# Reading a minibinder's interface with Immunity protein 42

A tryptophan on a short helix stands out at this site on Immunity protein 42 from Enterobacterales. With it come several loops and a set of mostly hydrophobic strands that also carry a glutamate and a histidine.

Target sequence: MVIMVFGDPNNFAILMELVPPWSLEDNYKNGLFHFIIDGKLFPDSAGVATLSGDVSCLSEDNALLSPLEDSILFSLDKIEAFSTMLRAMLPTLLDPNVDVPDDFETNYSYQASTYNLEDNACYVFAVSSGDEIRILGAKTSYLSGNDIDGYKWINCEHLDVAEVILQKEEVHKIVNEIKMQFTLINKL

Starting minibinder, 66 residues: MSYSLSFIKYLSEEEFQEFLDDSKDEIEDIEDQEDRIEKIQEILEENGADVSYIYAMVLVMLTMNQ

Computed backbone of the complex, before any changes:
């Protein structure tokens, strides 16, 4: 039986599953891709992921593999820690009226989330302290509307931040298993 | 070499959404999480799939977030 869930869904896990009928019209390997943080799915709904895109986001620079040592962000209230890291990457997302300097440089150092997550307004960040990693995830926006009037993203008024703290080595194992599984998927 | 015997790997996008919707109808009124997981395993077995407990747990999460 091929493993499609890597890690512990009650703590930290990644779901990656190839669904061949979803790729009939292109050369990409399409399927399901979700982070699972403290029993919560990111994205929270099932949709089509281009698996090569998400796996490419799990590079050596990804915060799951190379989390910055930051004892302040590691200990900060989870909503404030998440918001701080989100503002470092996407300062206008939570506050569209914020004054962003002309010389602002986007900080991707905390980014753990992949394309399928962010395409669905789900963001995940990570930082470390010693041998431990803190992973924080939240959905920041939701689609509102209908087929007649169209859809638009509405920012969530209150963030529901999921948090886990676990060993860096365990997260490395999960991510490496995903990469190994993708090499098998890609050969099909 | 085949991967999984899960029938889900043979569903179109529309068929998969229908499976999630139908599964939600079957489990949303079940209060106990273990009973939800067992019910999802039964649905999958009736469709010829033999899945791990952990995979069934994640399917419950997907279903309930519908």
């Amino acid at each position: 039986m091929v493993i499609m869930v890597f890690g512990d869904p009650n703590n930290f896990a990644i779901l990656m599953e190839l669904v061949p009928p979803w790729s009939l019209e292109d050369n990409y390997k399409n399927g399901l891709f979700h982070f699972i943080i403290d029993g919560k799915l990111f994205p929270d709904s099932a949709g089509v992921a281009t698996l090569s895109g998400d796996v490419s986001c799990l590079s050596e620079d990804n915060a799951l593999l190379s989390p910055l040592e930051d004892s302040i962000l590691f200990s900060l209230d989870k909503i404030e820690a998440f918001s701080t890291m989100l503002r470092a990457m996407l300062p206008t997302l939570l506050d569209p009226n914020v004054d962003v300097p002309d010389d602002f440089e986007t900080n991707y150092s905390y980014q753990a989330s992949t394309y399928n997550l962010e395409d669905n307004a789900c963001y995940v960040f990570a930082v470390s302290s010693g041998d431990e990693i803190r992973i924080l995830g939240a959905k920041t926006s939701y689609l509102s509307g209908n087929d007649i009037d169209g859809y638009k993203w509405i920012n969530c008024e209150h963030l529901d931040v999921a948090e886990v703290i676990l060993q860096k080595e365990e997260v490395h194992k999960i991510v490496n298993e995903i990469k190994m599984q993708f090499t098998l998927i890609n050969k099909l | 070499m085949s991967y999984s015997l899960s029938f889900i790997k043979y569903l179109s996008e529309e068929e998969f959404q229908e499976f999630l919707d139908d599964s939600k109808d079957e489990i949303e009124d079940i209060e106990d999480q273990e009973d939800r997981i067992e019910k999802i395993q039964e649905i999958l077995e009736e469709n010829g799939a033999d899945v791990s407990y952990i995979y069934a747990m994640v399917l419950v999460m997907l279903t309930m977030n519908q």

Every structure and binding outcome here is predicted, and none is measured. Each trial mutates the incumbent, the best binder so far. Residues belong to the binder unless marked as the target's.

## Helix 3 and the N-terminal loop

Problem 1. Categorise Ser12 to Phe with Tyr55 to Ile: is the predicted effect affinity-enhancing, affinity-reducing or affinity-neutral?

Solution. Strongly affinity-reducing, by prediction. Tyr55, on helix 3, rests against target Met4 and hydrogen-bonds to target Glu17, a bond that an isoleucine side chain cannot make. Loop residue Ser12 only grazes target Pro21 and Trp22. The variant cannot be placed reliably, and neither mutation can be singled out.

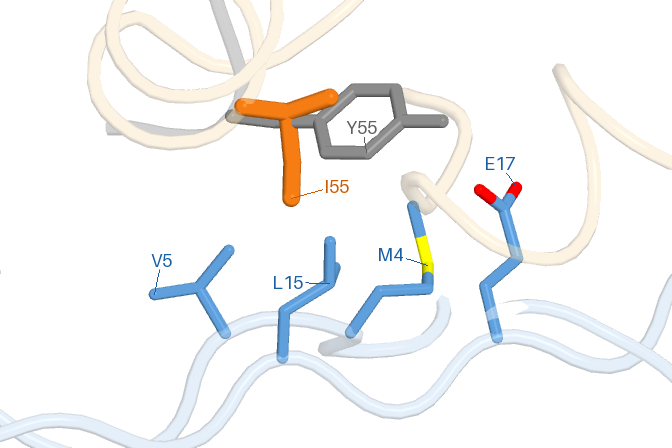
Tyr55 to Ile overlaid on the incumbent's pose, with the old side chain gray, the new one orange, and target Met4, Val5, Leu15 and Glu17 blue. Each close-up shows one of several predicted models, with close polar atoms joined by dashes; some don't hold up in repeat predictions, and the text doesn't count them.

Problem 2. Will Ile54 to Asp, Tyr55 to Asn and Met61 to Leu let the binder engage the target more strongly?

Solution. Yes, stronger binding is predicted, and this becomes the incumbent. Asn55 trades tyrosine's contacts for target Met1 and Ile3, hydrogen-bonding to the latter's backbone. Asp54 keeps target Pro9, and Leu61 keeps target Gly39 and Leu41. A short amide suits exposed backbone, although these helix 3 mutations share the credit.

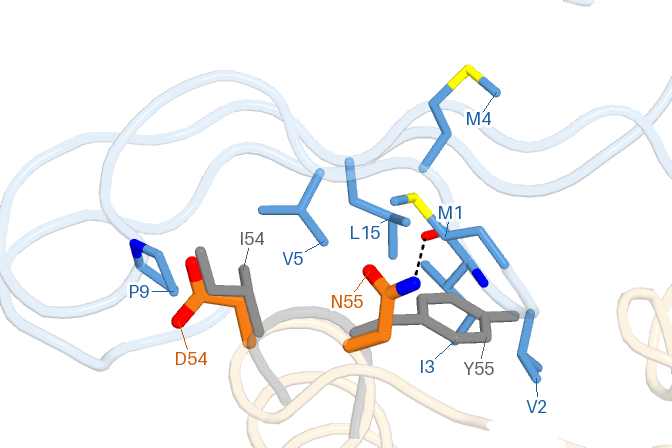
Tyr55 to Asn and Ile54 to Asp, with target Met1, Ile3, Met4 and Pro9.

Problem 3. Is it true that Lys9 to Ser with Met57 to His would leave binding unaffected?

Solution. No, predicted binding rises, and both mutations are carried forward. Ser9 replaces a salt bridge to target Glu17 with a hydrogen bond and retains the bond to target Leu18's backbone. His57 stays on target Pro9 but leaves target Asn10. Tyr3 gains target Gln181 and Ile185, so the loop may be settling differently.

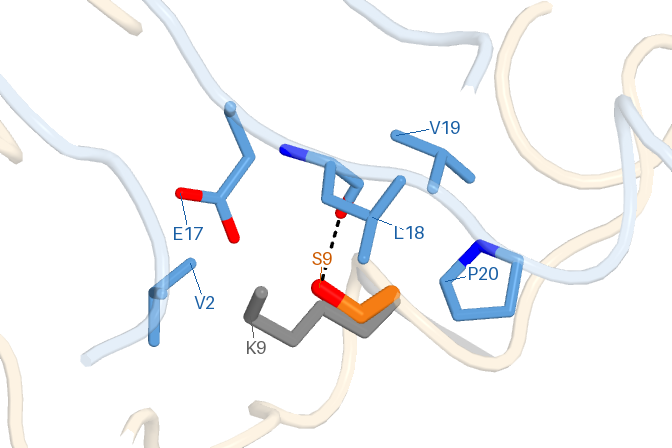
Lys9 to Ser, with target Glu17, Leu18 and Pro20.

Problem 4. Do Leu5 to Pro, Leu11 to Phe and Leu61 to Val improve complementarity at the interface?

Solution. No, modelled binding worsens greatly. Pro5 loses target Pro20, and the shorter Val61 reaches target Leu41 but no longer target Ile36. Phe11 keeps the backbone hydrogen bond to target Trp22. Lost hydrophobic packing is a plausible cause.

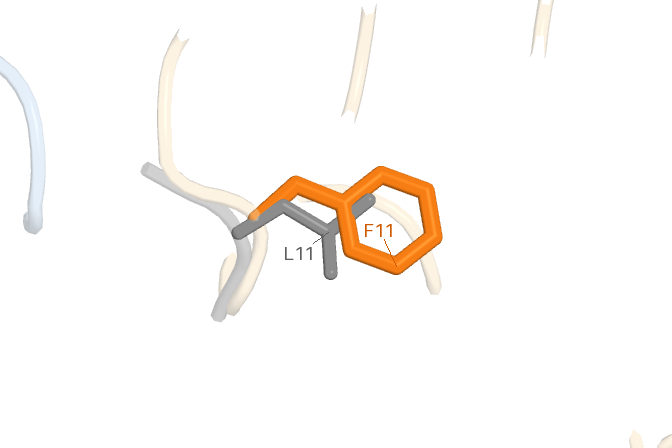
Leu11 to Phe, with no target residue near enough to draw.

Problem 5. Might a variant with Tyr3 to Met, Asp54 to Leu and Val58 to Phe bind more poorly?

Solution. Yes, far poorer binding is expected, and no dependable complex emerges. In the incumbent, Tyr3 hydrogen-bonds to target Glu17 and lies against target Leu18, Gln181, Ile185 and Leu188, while Val58 meets target Val5 and Leu15. Phenylalanine may crowd that spot, but its effect is not isolated.

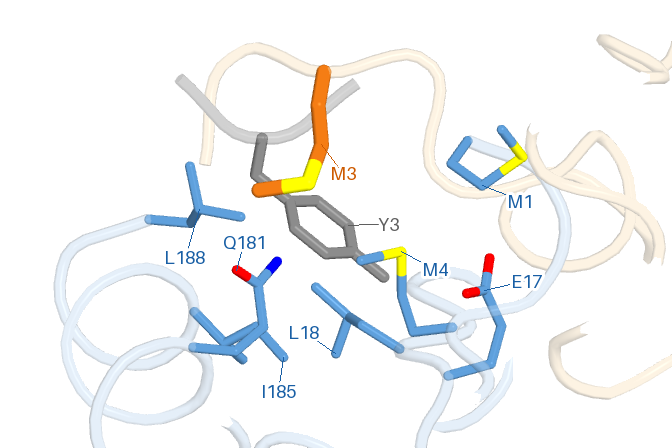
Tyr3 to Met overlaid on the incumbent's pose, with target Glu17, Leu18, Gln181 and Ile185.

Problem 6. If we swap in Leu61 to Phe, Leu62 to Val and Asn65 to Leu, does the binder hold on any differently?

Solution. Yes, it is predicted to lose much of its hold, and its placement becomes uncertain. The incumbent's Leu61 and Leu62 cover target His34, Ile36, Leu41 and Ala46, and Asn65 bonds to target Asp44's backbone. Reshaping both leucines while removing the amide probably spoils this fit.

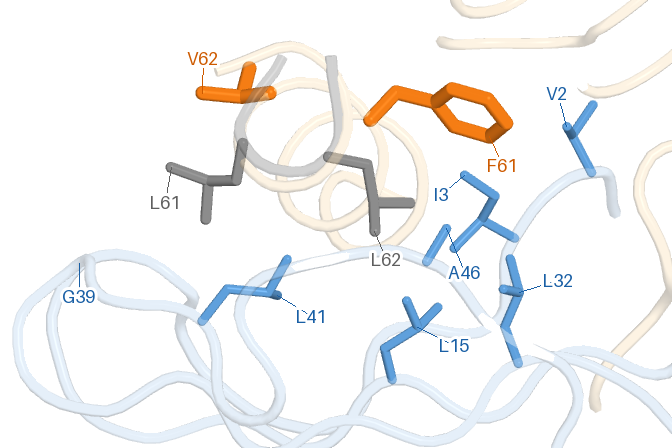
Leu61 to Phe and Leu62 to Val overlaid on the incumbent's pose, with target Leu15, Leu41 and Ala46.

## Around the target's glutamate, tryptophan and strands

Problem 7. Is Ser9 to Ile with Val51 to Asn best categorised as affinity-enhancing, affinity-reducing or affinity-neutral?

Solution. Affinity-reducing, by a wide computed margin. Isoleucine lacks the hydroxyl that Ser9 can offer target Glu17 and Leu18, while loop residue Val51 has no lasting target contact to lose. Without a trustworthy model of the variant, the cause stays open.

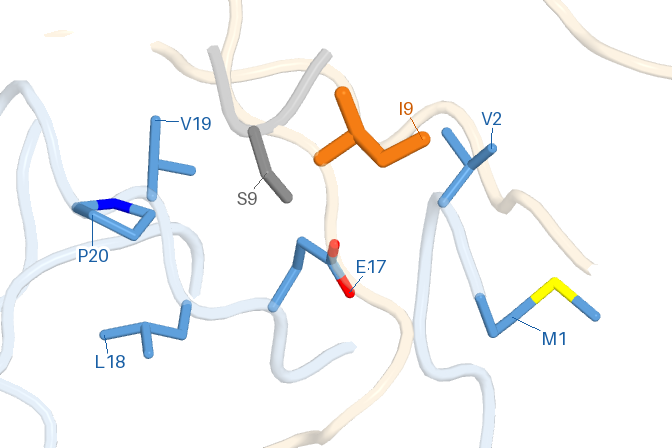
Ser9 to Ile overlaid on the incumbent's pose, with target Glu17, Leu18 and Pro20.

Problem 8. Will Leu5 to Glu, Glu13 to Phe, Val51 to Glu and Leu61 to Pro strengthen engagement?

Solution. No, weaker engagement is predicted. On helix 1, Phe13 keeps target Trp22 and Val48 and adds target Ala46 and Gly47. However, Glu5 leaves target Pro20, and Pro61 loses target Ile36 and may distort helix 3. These losses could outweigh any benefit from the new ring.

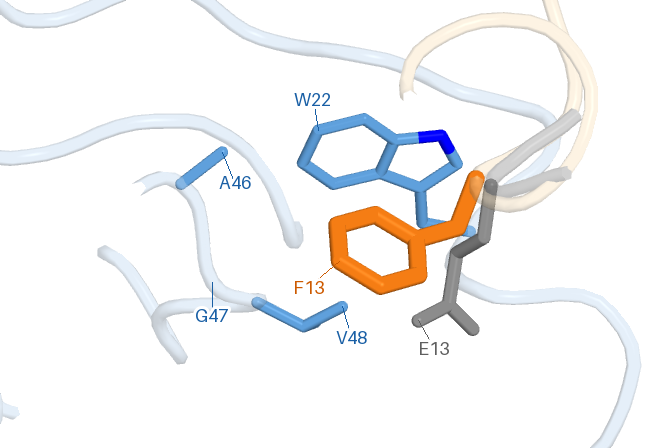
Glu13 to Phe, with target Trp22, Ala46, Gly47 and Val48.

Problem 9. Is it true that Leu11 to Met, Ala49 to Gly, Val58 to Gly and Leu62 to Gln would leave binding unaffected?

Solution. No, predicted binding drops steeply. Gly58 only brushes target Val5 and Leu15. Gln62 hydrogen-bonds to target His34 but brings a polar amide against target Leu15 and Leu41, where burial may be costly. Met11 keeps its backbone bond, and position 49 stays off the interface.

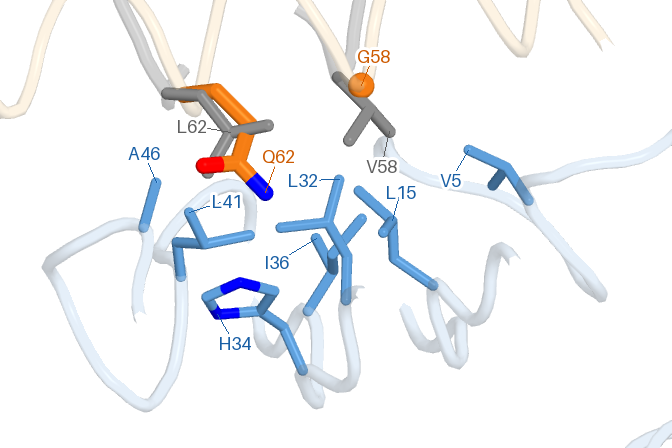
Leu62 to Gln and Val58 to Gly, with target Val5, Leu15, His34 and Leu41.

Problem 10. Do Ser6 to Ile, Ser9 to Met, Asn55 to Ser and His57 to Lys make the interface more complementary?

Solution. No, computed binding worsens. Replacing the loop serines removes hydrogen bonds to target Glu17 and the backbones of target Val2 and Leu18. Ser55 still bonds to target Ile3, Met9 finds target Met1, and Lys57 adds a bond to target Asn10, apparently without making up the difference.

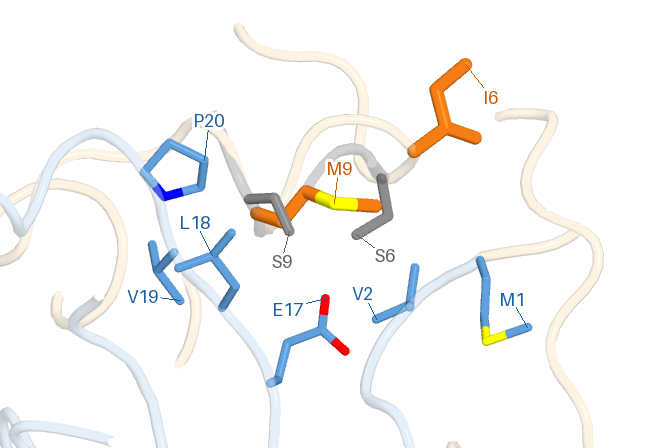
Ser9 to Met and Ser6 to Ile, with target Met1, Val2, Glu17 and Leu18.

Problem 11. Might Ser9 to Trp with Asp54 to Phe be expected to weaken binding?

Solution. Yes, much poorer binding is expected. Yet Trp9 keeps both hydrogen bonds and adds target Met1 and Pro20, while Phe54 spreads over target Gly7, Asp8 and Pro9. These local contacts do not explain the drop, though Tyr3's departure from target Gln181 and Ile185 suggests a displaced loop.

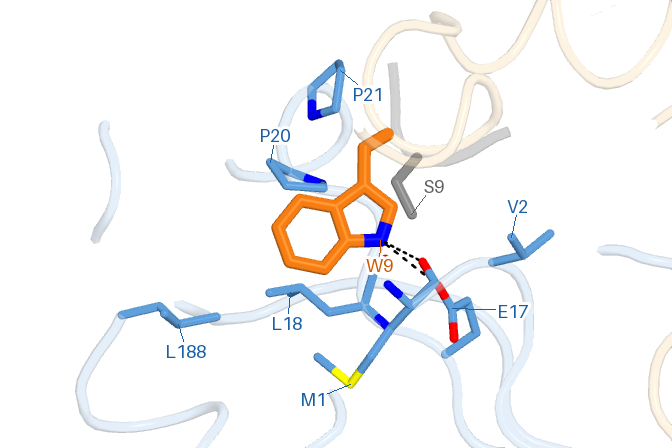
Ser9 to Trp, with target Met1, Glu17, Leu18 and Pro20.

## The target's chain ends and short helix

Problem 12. If we swap in Tyr3 to Gly, Leu11 to Met and Asp54 to Asn, does the binder's hold change?

Solution. Not really; the predicted hold is about the same, and the incumbent stays. Gly3 gives up all of tyrosine's contacts, and Ser9 loses its hydrogen bonds. Met11 still bonds to target Trp22, and Asn54 still touches target Pro9. Tyr3 therefore seems less important than its extensive packing suggests.

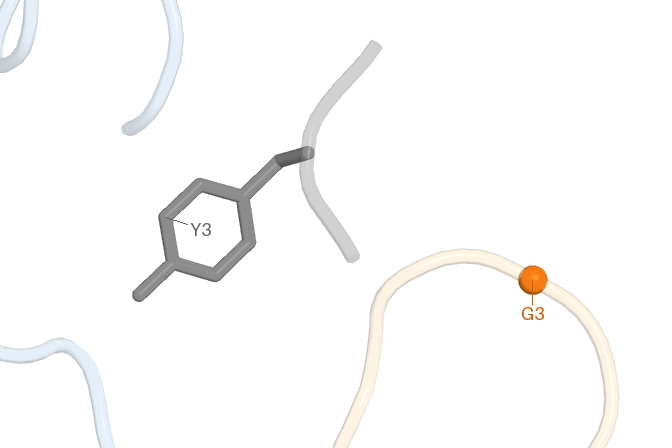
Tyr3 to Gly, with the incumbent overlaid on the new pose and no target residue near enough to draw.

Problem 13. Categorise Ser6 to Leu, Ser9 to Ile, Glu13 to Leu and Ser52 to Trp: affinity-enhancing, affinity-reducing or affinity-neutral?

Solution. Sharply affinity-reducing in the prediction, with no reliable bound arrangement. Four polar residues turn hydrophobic, including the serines that bond to target Val2, Glu17 and Leu18 and the glutamate beside target Trp22. Losing the small loop hydroxyls may matter, as in trial 10.

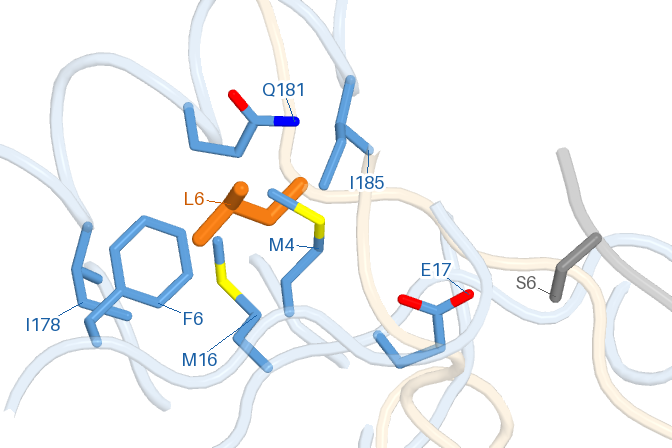
Ser6 to Leu overlaid on the incumbent's pose, with target Met4, Glu17, Gln181 and Ile185.

Problem 14. Will Tyr3 to Met, Phe16 to Trp and Asp54 to Val let the binder engage more strongly?

Solution. No, far less strongly by prediction, and the variant's position is unresolved. Phe16, on helix 1, nestles against target Trp22 and Leu32, where a larger ring may not fit. Valine also makes position 54 hydrophobic, as in trials 5 and 11, though never as a lone mutation.

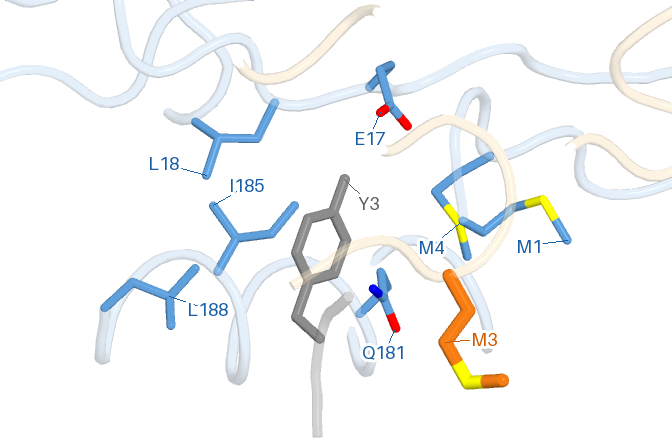
Tyr3 to Met overlaid on the incumbent's pose, with target Leu18, Gln181, Ile185 and Leu188.

Problem 15. Is it true that Leu5 to Ala, Ile8 to Val, Leu11 to Met and Val51 to Ile would make no difference to binding?

Solution. No, modelled binding drops. Ala5 loses target Pro20, while the other three positions change their contacts little. The loop also loses Tyr3's packing with target Gln181 and Ile185 and Ser9's bond to target Leu18. Trial 12 tolerates those losses, making position 5 the likelier cause.

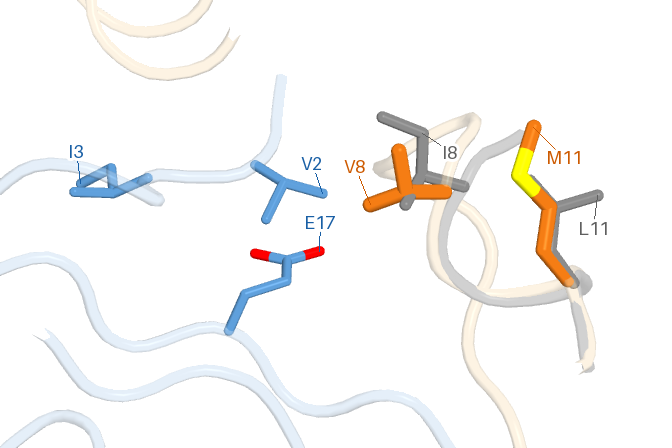
Ile8 to Val and Leu11 to Met, with target Val2, Ile3 and Glu17.

Problem 16. Do Tyr10 to Lys, Leu11 to Met, His57 to Phe and Thr63 to Ala improve complementarity?

Solution. No, predicted binding is essentially unchanged, so the incumbent stays. Lys10 skims target Pro21 as tyrosine does, Met11 keeps its backbone bond, and position 63 makes no stable contact. Phe57 adds target Asn10 to its packing, while Ser9 and Asn65 lose hydrogen bonds. These shifts may be minor or may cancel.

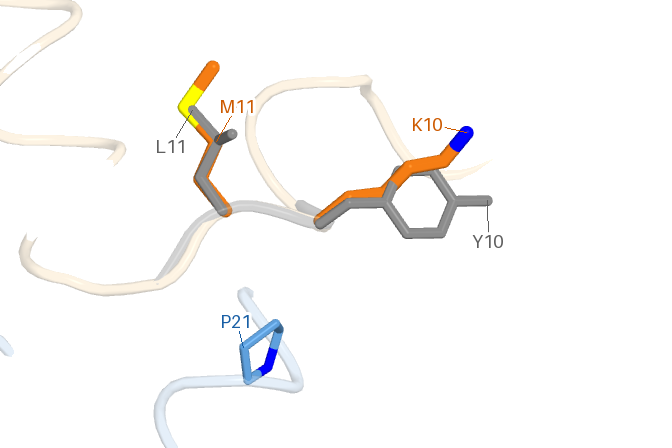
Leu11 to Met and Tyr10 to Lys, with target Pro21.

Problem 17. Might Met1 to Ser, Ser2 to Asn, Tyr10 to Lys and Val58 to Gly give poorer binding?

Solution. No, better binding is expected, and this becomes the incumbent. Positions 1, 2 and 10 have little or no target contact, and Gly58 gives up valine's packing. Asn55 gains a bond to target Val5's backbone, although Ser9 and Asn65 lose their hydrogen bonds. Glycine may make room for the target's N-terminal segment. The same glycine and new bond appear in trial 9, suggesting that the drop there involves another mutation, perhaps Leu62 to Gln.

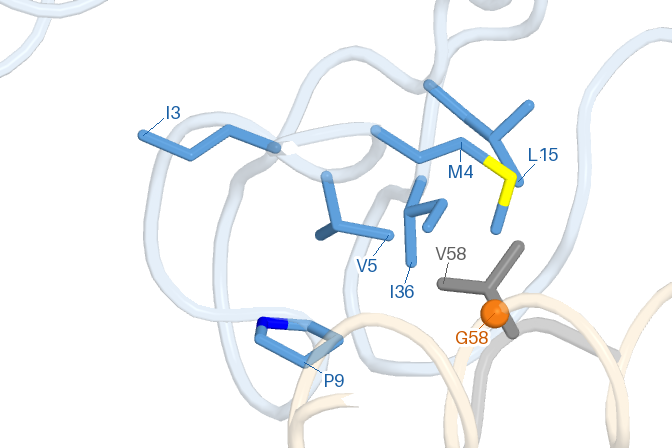
Val58 to Gly, with target Met4, Val5, Pro9 and Leu15.

## The whole interface

The trial 17 design is the best overall and is predicted to bind far better than the start. It combines the mutations of trials 2, 3 and 17.

Final sequence: SNYSLSFISKLSEEEFQEFLDDSKDEIEDIEDQEDRIEKIQEILEENGADVSYDNAHGLVLLTMNQ

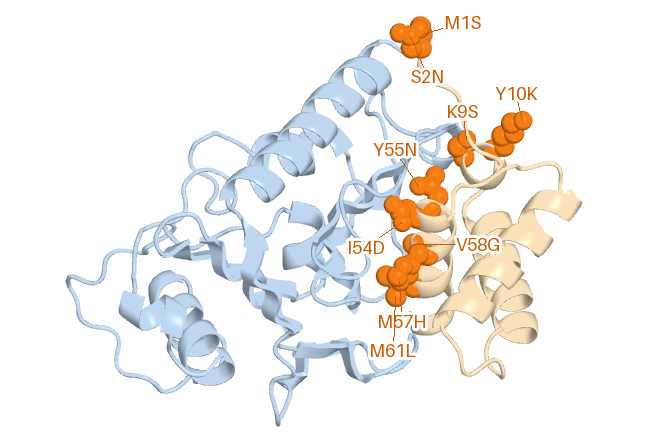
The final complex, with the target pale blue, the binder pale orange and the side chains that differ from the start as orange spheres.

The predictions favor a helix 3 that is polar at one end and hydrophobic further along, although grouped mutations make each preference an inference. Asn55 bonds to the backbone of target Val2, Met4 and Val5, with Asp or Asn at 54 and little bulk at 58. Leu61 and Leu62 cover the target's strands around Leu15, His34, Ile36 and Leu41.

Elsewhere they favor keeping Leu5 against target Pro20, small serines at 6 and 9, and Glu13, Phe16 and the backbone of residue 11 around target Trp22. Positions 10 and 57 appear more forgiving, and Tyr3's packing seems dispensable. The predictions disfavor designs with hydrophobic replacements at 6, 9 or 54, a larger ring at 16, or substitutes for the leucines at 5, 61 and 62, even when those designs gain new contacts.